# Designing a minibinder for fibrinogen-like protein A

The target is fibrinogen-like protein A from Antedon mediterranea.

Target sequence: MRDCGDILQYNPSANGGEYVIQPGDGEPEITVYCDMREDGGWMVIQRRQDGSVDFYRNWKKYKEGFGNVNTEFWLGNEQINRLTADGEFELLIEMTDHLNVMKIARYSLFRIGTEDSNYVLTISGYTATLETKVFPASCVNGSCLSQLQWRLVRPHTRHQQ

Starting binder: LSELDLSPVHLSDDEKKYPPGPLVSVEDEDGNIVRVRLVLVENSDGKIKLSYEEIDDDDDDDD

A model of the two together, with the target as the first chain:
């Protein structure tokens, strides 16, 4: 299985959680969090939800990744390079703000280069949407916690609803 | 001059609305690879977009 989309195609009843994938680059397997949705299987590369993890980290930490894939984390530039090196990936950034407005930025092409390139970003195809959720996000002291995810998918494995 | 999906920004601490983004590099208009911090910014219509801030290399990172 190369990504979360392959896992969901193989097992349409797969739940969200941790999965082991092989990107097909001949290197060791990667553990990723799959967000299994009606429109496909998405690999989560960043999550923010409660401020439990410090994101003011240095270059080495962003290279290696940090945090916990079940709570707050950055997957790591090296792992993301391996995920995006072969094929084309769409990036979706999803955030619910303190007013329960869901904000989505979508990029139809996302890639992070090798360490030798200093993890150079390739990104294009920007679109964005706003939605107001019917159900409130988590709120504390008159403010909702921002929920933020960065997710990747191969477009050919995404189901249009 | 081409329009980029990703544009530089400079935000003071008081102007930052969203959590810090990741450290990566971008290729600038001159073809130079520069280290940046990605940041989320909000357009006037309330939609979010990625931007970036260049990181100063004068202070080496201590690991």
């Amino acid at each position: 299985m190369r990504d979360c989309g392959d896992i969901l195609q193989y097992n349409p009843s797969a739940n969200g959680g941790e999965y082991v994938i092989q990107p097909g680059d001949g290197e060791p397997e990667i553990t990723v969090y799959c967000d299994m949705r009606e429109d496909g299987g998405w690999m989560v590369i960043q999550r923010r939800q409660d401020g439990s993890v410090d994101f003011y980290r240095n270059w080495k930490k962003y290279k290696e990744g940090f945090g916990n894939v079940n709570t707050e984390f950055w997957l790591g530039n090296e792992q993301i390079n391996r995920l995006t090196a072969d094929g084309e990936f769409e990036l979706l950034i999803e955030m619910t703000d303190h007013l329960n407005v869901m904000k989505i930025a979508r990029y139809s092409l996302f890639r992070i280069g090798t360490e030798d390139s200093n993890y150079v970003l390739t990104i294009s195809g920007y679109t964005a949407t706003l939605e107001t959720k019917v159900f409130p996000a988590s709120c504390v002291n008159g403010s909702c916690l921002s929920q933020l995810q960065w997710r990747l998918v191969r477009p050919h494995t995404r189901h249009q609803q | 001059l081409s329009e980029l999906d990703l544009s530089p920004v400079h935000l003071s601490d008081d102007e930052k609305k969203y959590p810090p983004g990741p450290l990566v590099s971008v290729e600038d208009e001159d073809g130079n690879i520069v280290r940046v911090r990605l940041v989320l910014v909000e357009n006037s219509d309330g939609k979010i977009k990625l931007s970036y801030e260049e990181i100063d290399d004068d202070d080496d990172d201590d690991d």

All structures and binding outcomes here are computed predictions, and none has been measured experimentally.

## The binder's strands and loops

Trial 1. What happens if binder Glu27 goes to Phe and Gly46 to Ile? Glu27, in the first strand, grazes target Val120, while Gly46, in the third, grazes target Lys103 and Leu130.

Result: The variant is predicted to bind far worse, and the starting design remains the incumbent, the best so far. No reliable binding arrangement emerges. Glycine may allow a backbone shape or close fit that isoleucine cannot, but either edit could be responsible.

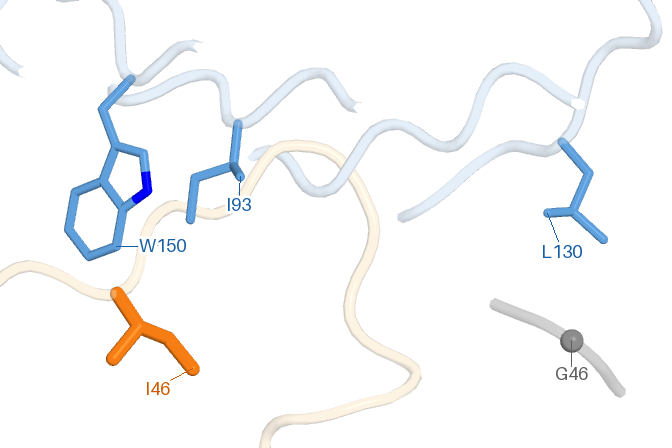
Gly46 to Ile, overlaid on the earlier pose near target Ile93, Leu130 and Trp150, with the old side chain gray, the new one orange and target residues blue. Dashes in these pictures mark polar contacts in a single prediction; the discussion ignores those that don't recur across predictions.

Trial 2. How does the binder respond to Glu42 to Met and Asp63 to Ser? Glu42, in the second strand, forms a salt bridge with target Lys103. Asp63, at the tail's tip, has no lasting contact.

Result: Predicted binding is about unchanged, and the incumbent stays. Met42 rests against target Lys103, and Ser63 remains free. Packing on the lysine's hydrocarbon stem may substitute for the charge pair.

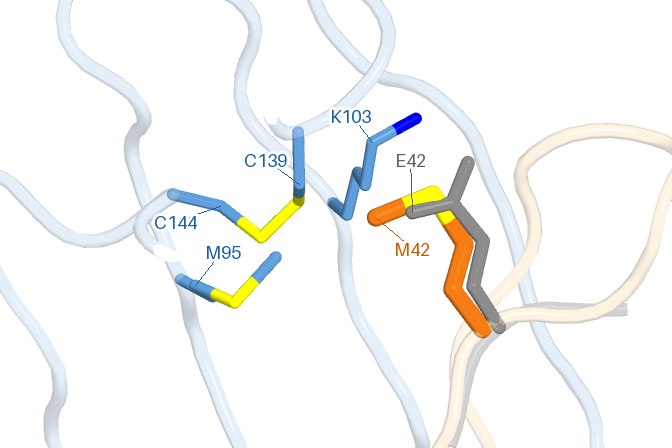
Glu42 to Met, with target Met95, Lys103, Cys139 and Cys144.

Trial 3. What follows from Tyr18 to Asp and Arg37 to Glu? The binder's loop residue Tyr18 lies against target Met95 and hydrogen-bonds to target Lys103. Arg37, in the second strand, brushes target Tyr56 and Arg57.

Result: The pair is predicted to leave stability much the same, and is not kept. Neither new residue holds a target contact. The old contacts may be dispensable, or offset by new ones such as binder Leu6 against target Tyr107.

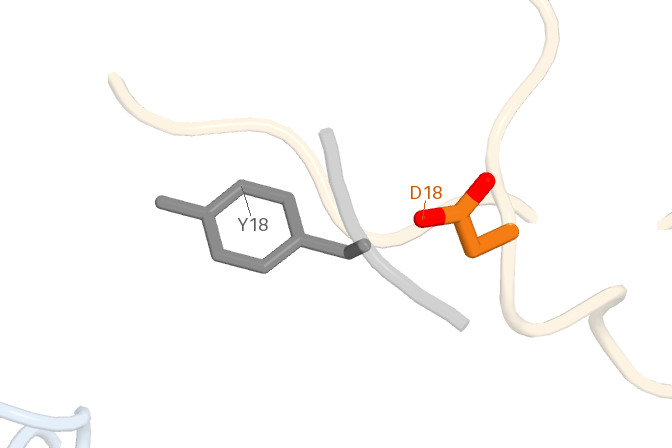
Tyr18 to Asp, with the old binder overlaid on the new pose and no target residue near enough to draw.

Trial 4. What do Ile48 to Val and Leu50 to Tyr do in the third strand? Ile48 lies against target Lys103, Ile104 and Ala105, and Leu50 against target Ile93, Tyr107 and Trp150. Their backbones hydrogen-bond to target Tyr126 and Tyr107, respectively.

Result: The variant is predicted to bind about as well, so the incumbent stands. Both backbone bonds survive. Val48 touches target Met95 and Lys103, while Tyr50 packs against target Ile93 and Trp150 and hydrogen-bonds to the latter. The tyrosine ring probably supplies enough nonpolar surface to replace leucine.

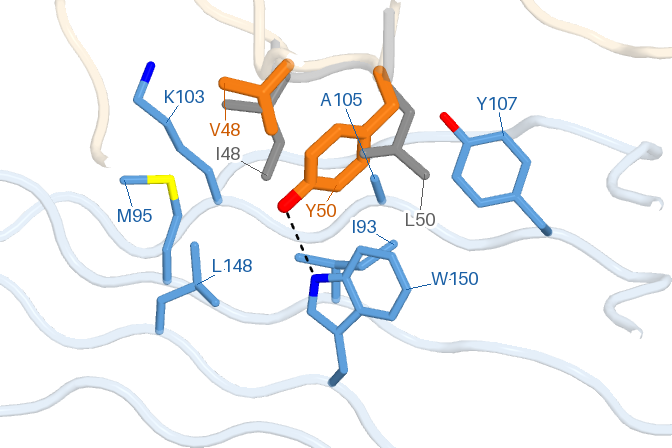
Ile48 to Val and Leu50 to Tyr, with target Ile93, Met95, Lys103, Ala105, Tyr107 and Trp150.

Trial 5. What comes of Pro20 to Ala and Lys49 to Arg? Pro20, just before the first strand, touches target Phe55 and Tyr56 and makes a backbone hydrogen bond to target Arg48. Lys49, in the third strand, leans on target Tyr126.

Result: These edits are predicted to stabilize the complex, and the variant becomes the incumbent. Ala20 keeps target Arg48 and Phe55, and binder Pro19 gains a backbone bond to that arginine. Arg49 still lies on target Tyr126. A more flexible loop may settle better, or arginine's flat end may suit the ring; the trial cannot separate these possibilities.

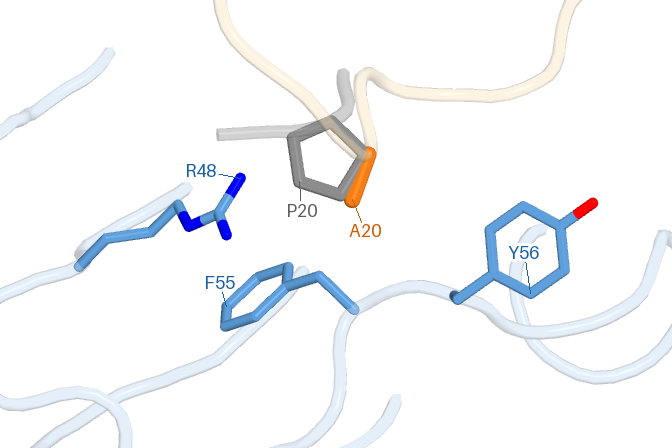
Pro20 to Ala, with target Arg48, Phe55 and Tyr56.

Trial 6. How do Asp5 to Ser and Leu38 to His fare? In the incumbent, loop residue Asp5 pairs backbones with target Ile123 and touches target Ser124. Leu38, in the second strand, contacts target Leu121 and Trp150.

Result: The variant is predicted to bind worse and is set aside. Ser5 only skims target Ile123, and His38 keeps target Leu121 but loses Trp150. Polar histidine plausibly suits this greasy patch poorly, though the other edit may contribute.

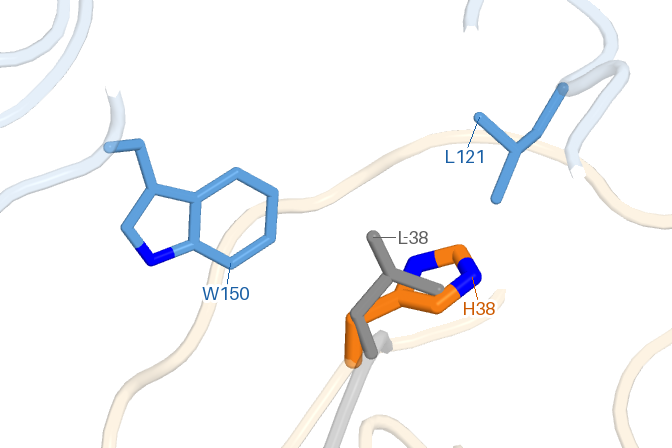
Leu38 to His, with target Leu121 and Trp150.

Trial 7. What about Leu4 to Trp and Leu50 to Trp? Leu4, in the N-terminal loop, touches target Leu121, while Leu50 sits against target Ile93, Tyr107 and Trp150.

Result: The pair is predicted to destabilize the complex and is dropped. Trp4 lies on target Tyr107 and Ser124. Trp50 keeps leucine's partners and adds target Ile123, which binder Leu6 loses. Since tyrosine was tolerated at position 50, the larger tryptophans may be crowding their neighbors.

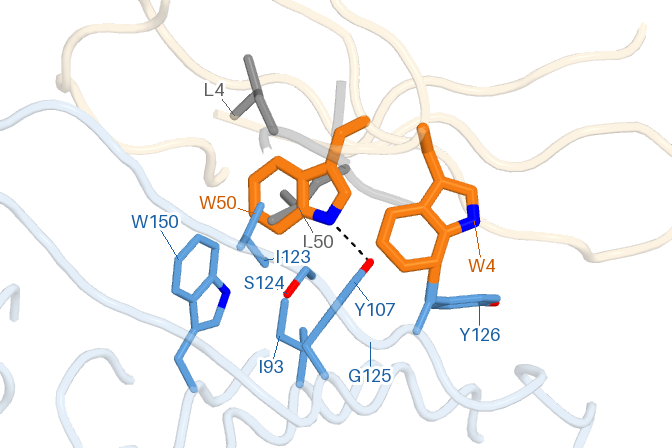
Leu50 to Trp and Leu4 to Trp, with target Ile93, Tyr107, Ile123, Ser124, Tyr126 and Trp150.

Trial 8. What is the effect of Arg37 to Phe and Gly46 to Ser? Arg37 now rests on target Tyr56, and Gly46 still grazes target Lys103 and Leu130.

Result: Predicted binding is worse, and the incumbent holds. Phe37 contacts target Tyr62, Ser46 meets target Leu130, and the backbone bond of binder Ala20 moves from target Arg48 to Gln46. Both replacements of Gly46 accompany a decline, suggesting a preference for glycine, although neither was tested alone.

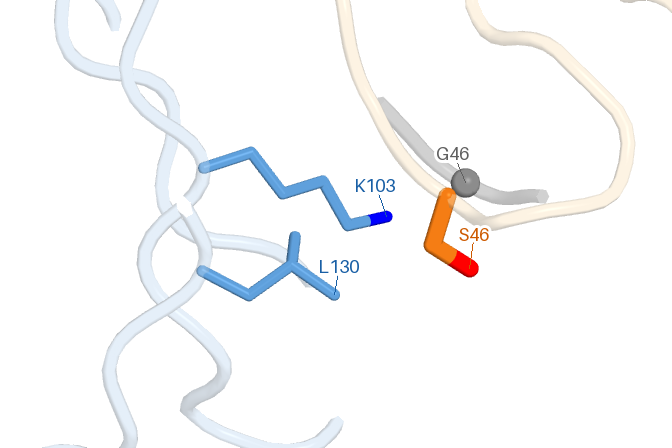
Gly46 to Ser, with target Lys103 and Leu130.

## The acidic tail

Trial 9. What happens with Asp59 to Glu and Asp63 to Asn? Both residues lie in the binder's tail, and neither has a persistent target contact.

Result: This variant is predicted to bind better and takes over as the incumbent. Glu59 packs against target Tyr56 and pairs backbones with target Trp59, while Asn63 makes a backbone bond to target Asn58. Elsewhere, binder Gly21 and Arg35 gain hydrogen bonds to target Tyr62 and Asn118, respectively. A longer side chain and one less negative charge may help the tail settle, but the credit cannot be divided.

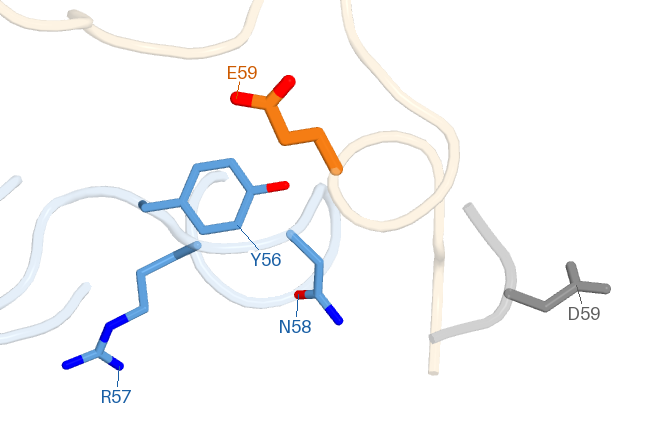
Asp59 to Glu, with the old binder overlaid on the new pose, beside target Tyr56, Arg57 and Asn58.

Trial 10. How does the tail take Asp56 to Phe and Glu59 to Arg? Binder Asp56 hydrogen-bonds to target Tyr56. Binder Glu59 touches the same tyrosine and the backbone of target Trp59.

Result: The edits are predicted to destabilize the complex and are discarded. Neither new residue keeps a contact, and binder Asp61 and Asn63 lose backbone bonds to the target. The tail apparently lets go, perhaps because the aspartate's bond is missing or because target Arg57 repels the new arginine.

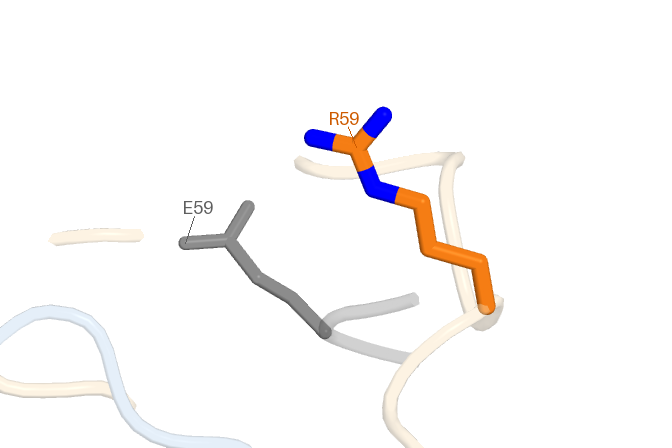
Glu59 to Arg, with the old binder overlaid on the new pose and no target residue within drawing range.

## The first strand and the tail

Trial 11. What do Leu23 to Phe and Ser25 to Ala bring? Leu23 nestles against target Asn58, Trp59 and Tyr62, with a backbone bond to target Asn77. Ser25 hydrogen-bonds to the backbone of target Asn118 and pairs backbones with target Tyr119 and Leu121.

Result: The variant is predicted to bind worse, leaving the incumbent in place. Phe23 keeps leucine's partners and Ala25 keeps the backbone pairing, but binder Asp56 and Glu59 leave target Tyr56. The bulkier ring may disturb the surface where the tail docks.

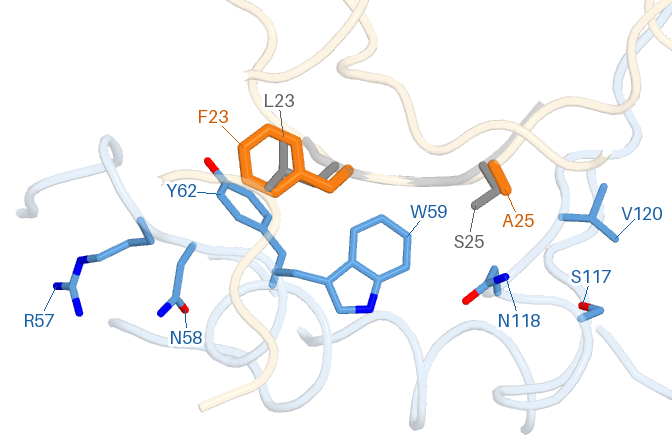
Ser25 to Ala and Leu23 to Phe, with target Arg57, Asn58, Trp59, Tyr62 and Asn118.

Trial 12. What if Ser25 to Ala comes with Pro22 to Ala? Pro22 contacts target Tyr62, Trp74 and Trp150, and Ser25 bonds to the target backbone as before.

Result: Predicted stability is essentially level, and the incumbent stays. Ala22 retains only target Trp74. Ala25 touches target Asn118 and Val120 and preserves the backbone pairing. The serine hydroxyl therefore looks dispensable, which points toward Phe23 as the likelier problem in trial 11.

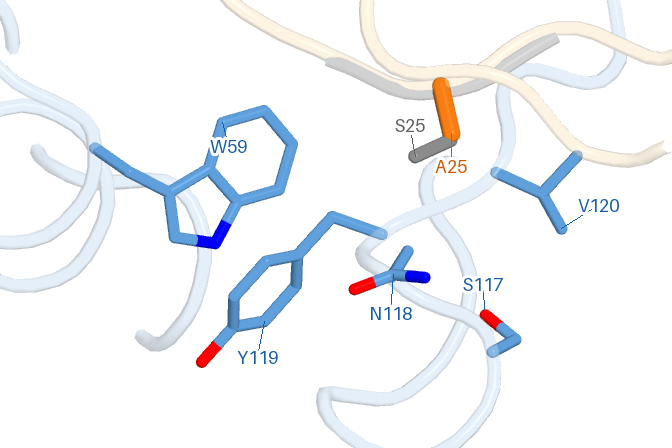
Ser25 to Ala, with target Trp59, Ser117, Asn118, Tyr119 and Val120.

Trial 13. What follows Pro19 to Gln and Leu23 to Gln? Pro19 makes only glancing contact with target Arg48, while Leu23 lies against target Asn58, Trp59 and Tyr62.

Result: The variant is predicted to bind worse and is not adopted. Gln19 remains peripheral. Gln23 keeps the target's aromatic rings and hydrogen-bonds to the backbone of target Arg57, but binder Asp56 again loses target Tyr56. Leucine's size and nonpolar character together may be what this site prefers.

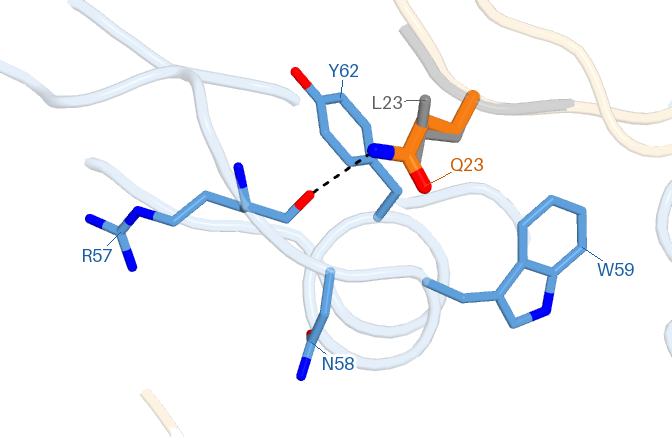
Leu23 to Gln, with target Arg57, Asn58, Trp59 and Tyr62.

Trial 14. How do Asp58 to Phe and Glu59 to Leu affect the tail? Binder Asp58 brushes target Tyr56 and Asn58, and Glu59 contacts target Tyr56 and Trp59.

Result: Little change in binding is predicted, so the incumbent continues. Phe58 lies against target Tyr56 and Arg57, and Leu59 reproduces the glutamate's contacts. Position 59 thus seems to need no negative charge, and packing on the tyrosine may matter more.

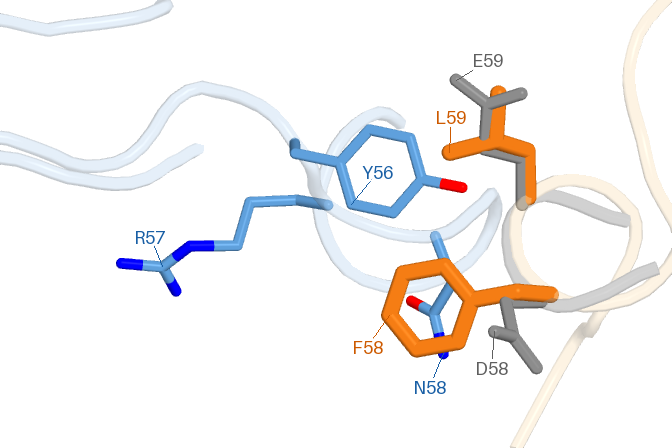
Glu59 to Leu and Asp58 to Phe, with target Tyr56, Arg57 and Asn58.

## The strands and the N-terminal loop

Trial 15. What does Ile48 to Val do alongside Leu50 to Lys? Ile48 covers target Lys103, Ile104 and Ala105, while Leu50 contacts target Ile93, Tyr107 and Trp150.

Result: The pair is predicted to destabilize the complex greatly and is rejected. The binder shifts: Val48 packs on target Met95, and Lys50 abandons leucine's partners for target Ile123. Because Val48 was tolerated in trial 4, lysine is the likely cause, as burying a charge among nonpolar side chains is costly.

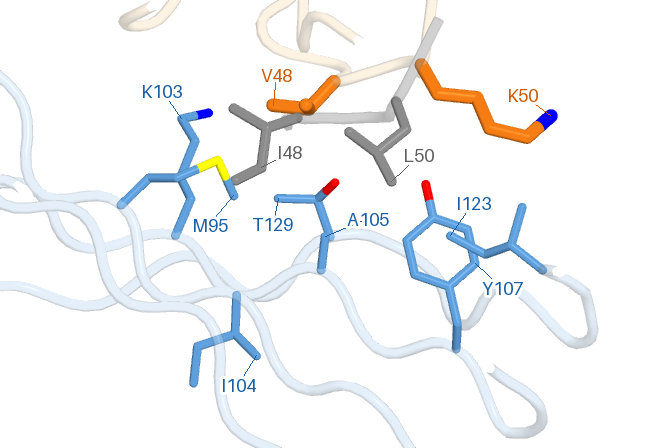
Ile48 to Val and Leu50 to Lys, with target Met95, Lys103, Ala105, Tyr107 and Ile123.

Trial 16. What comes of Glu3 to Ala and Asp5 to Asn? In this incumbent's N-terminal loop, Glu3 skims target Ser124, and Asp5 skims target Ile123 and Ser124.

Result: The variant is predicted to bind about equally well and is not retained. Ala3 has no stable contact, and Asn5 just reaches target Ile123. These acids probably contribute little.

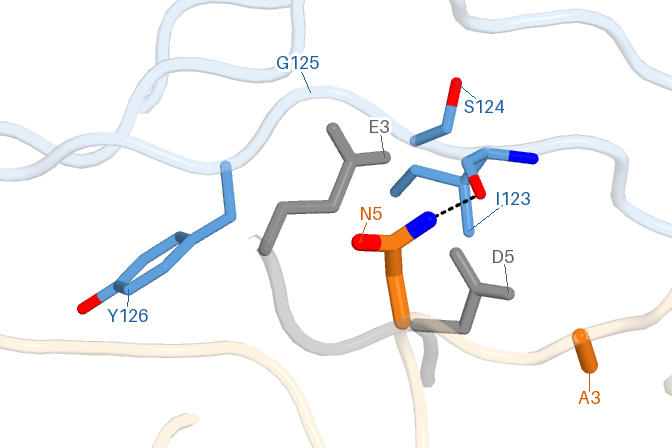
Asp5 to Asn and Glu3 to Ala, with target Ile123, Ser124, Gly125 and Tyr126.

Trial 17. How does Leu23 to Gln fare with Arg49 to Gln? Leu23 sits against target Asn58, Trp59 and Tyr62, and Arg49 against target Tyr126.

Result: The edits are predicted to destabilize the complex, and the incumbent remains. Gln49 keeps target Tyr126. Gln23 hydrogen-bonds to the backbones of target Arg57 and Trp59, yet binder Asp56 and Arg35 lose their bonds to the target, as in trial 13. The repetition implicates Gln23, whose hydrogen bonds apparently fail to compensate.

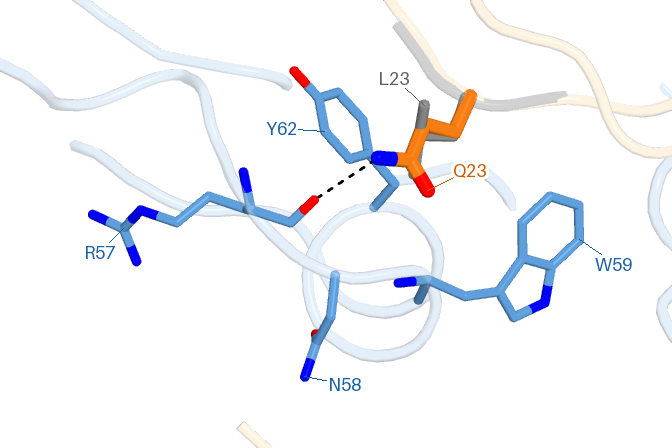
Leu23 to Gln, with target Arg57, Asn58, Trp59 and Tyr62.

Trial 18. What happens with Pro19 to Glu and Ala20 to Thr? Pro19 grazes target Arg48, to which Ala20 makes a backbone hydrogen bond.

Result: Predicted binding is about the same, and the incumbent is kept. Glu19 takes over the backbone bond, while Thr20 lightly touches target Gln46, Arg48, Leu148 and Trp150. The loop seems able to hold the arginine from either position.

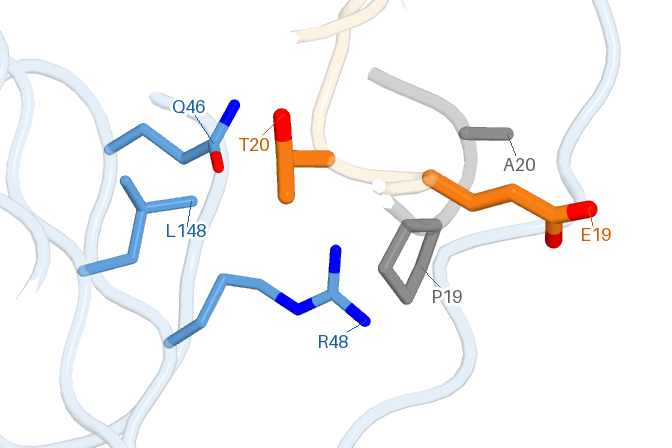
Ala20 to Thr and Pro19 to Glu, with the old binder overlaid on the new pose, near target Gln46, Arg48 and Leu148.

## The whole interface

The best design comes from trial 9 and carries Pro20 to Ala, Lys49 to Arg, Asp59 to Glu and Asp63 to Asn. It is predicted to bind far better than the start, with a confidently modelled interface.

Final binder: LSELDLSPVHLSDDEKKYPAGPLVSVEDEDGNIVRVRLVLVENSDGKIRLSYEEIDDDEDDDN

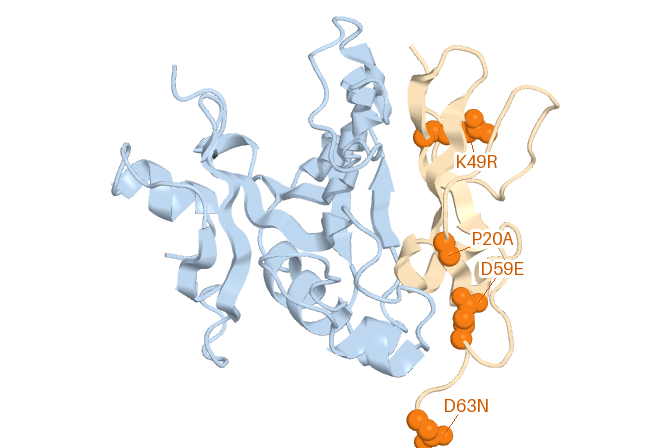
The final complex, with the target pale blue, the binder pale orange and side chains that differ from the start as orange spheres.

The predictions favor a nonpolar core of moderately sized side chains, though paired edits make each assignment an inference. Binder Leu50 suits target Ile93, Tyr107 and Trp150, with tyrosine tolerated. Binder Leu38 covers target Leu121 and Trp150, and binder position 48 accepts isoleucine or valine. Against target Trp59 and Tyr62, position 23 does best with leucine.

Around this core, they favor preserving backbone hydrogen bonds from binder positions 23, 25, 48 and 50, with serine or alanine at 25. They also favor a docked tail, with Asp56 and either glutamate or leucine at 59 against target Tyr56, and the retained Ala20, Arg49 and Asn63. Binder positions 3, 18, 19 and 42 appear more forgiving.

The modelled outcomes argue against lysine or tryptophan at binder position 50, histidine at 38, glutamine or phenylalanine at 23, replacing Gly46, and combining Phe56 with Arg59 in the tail.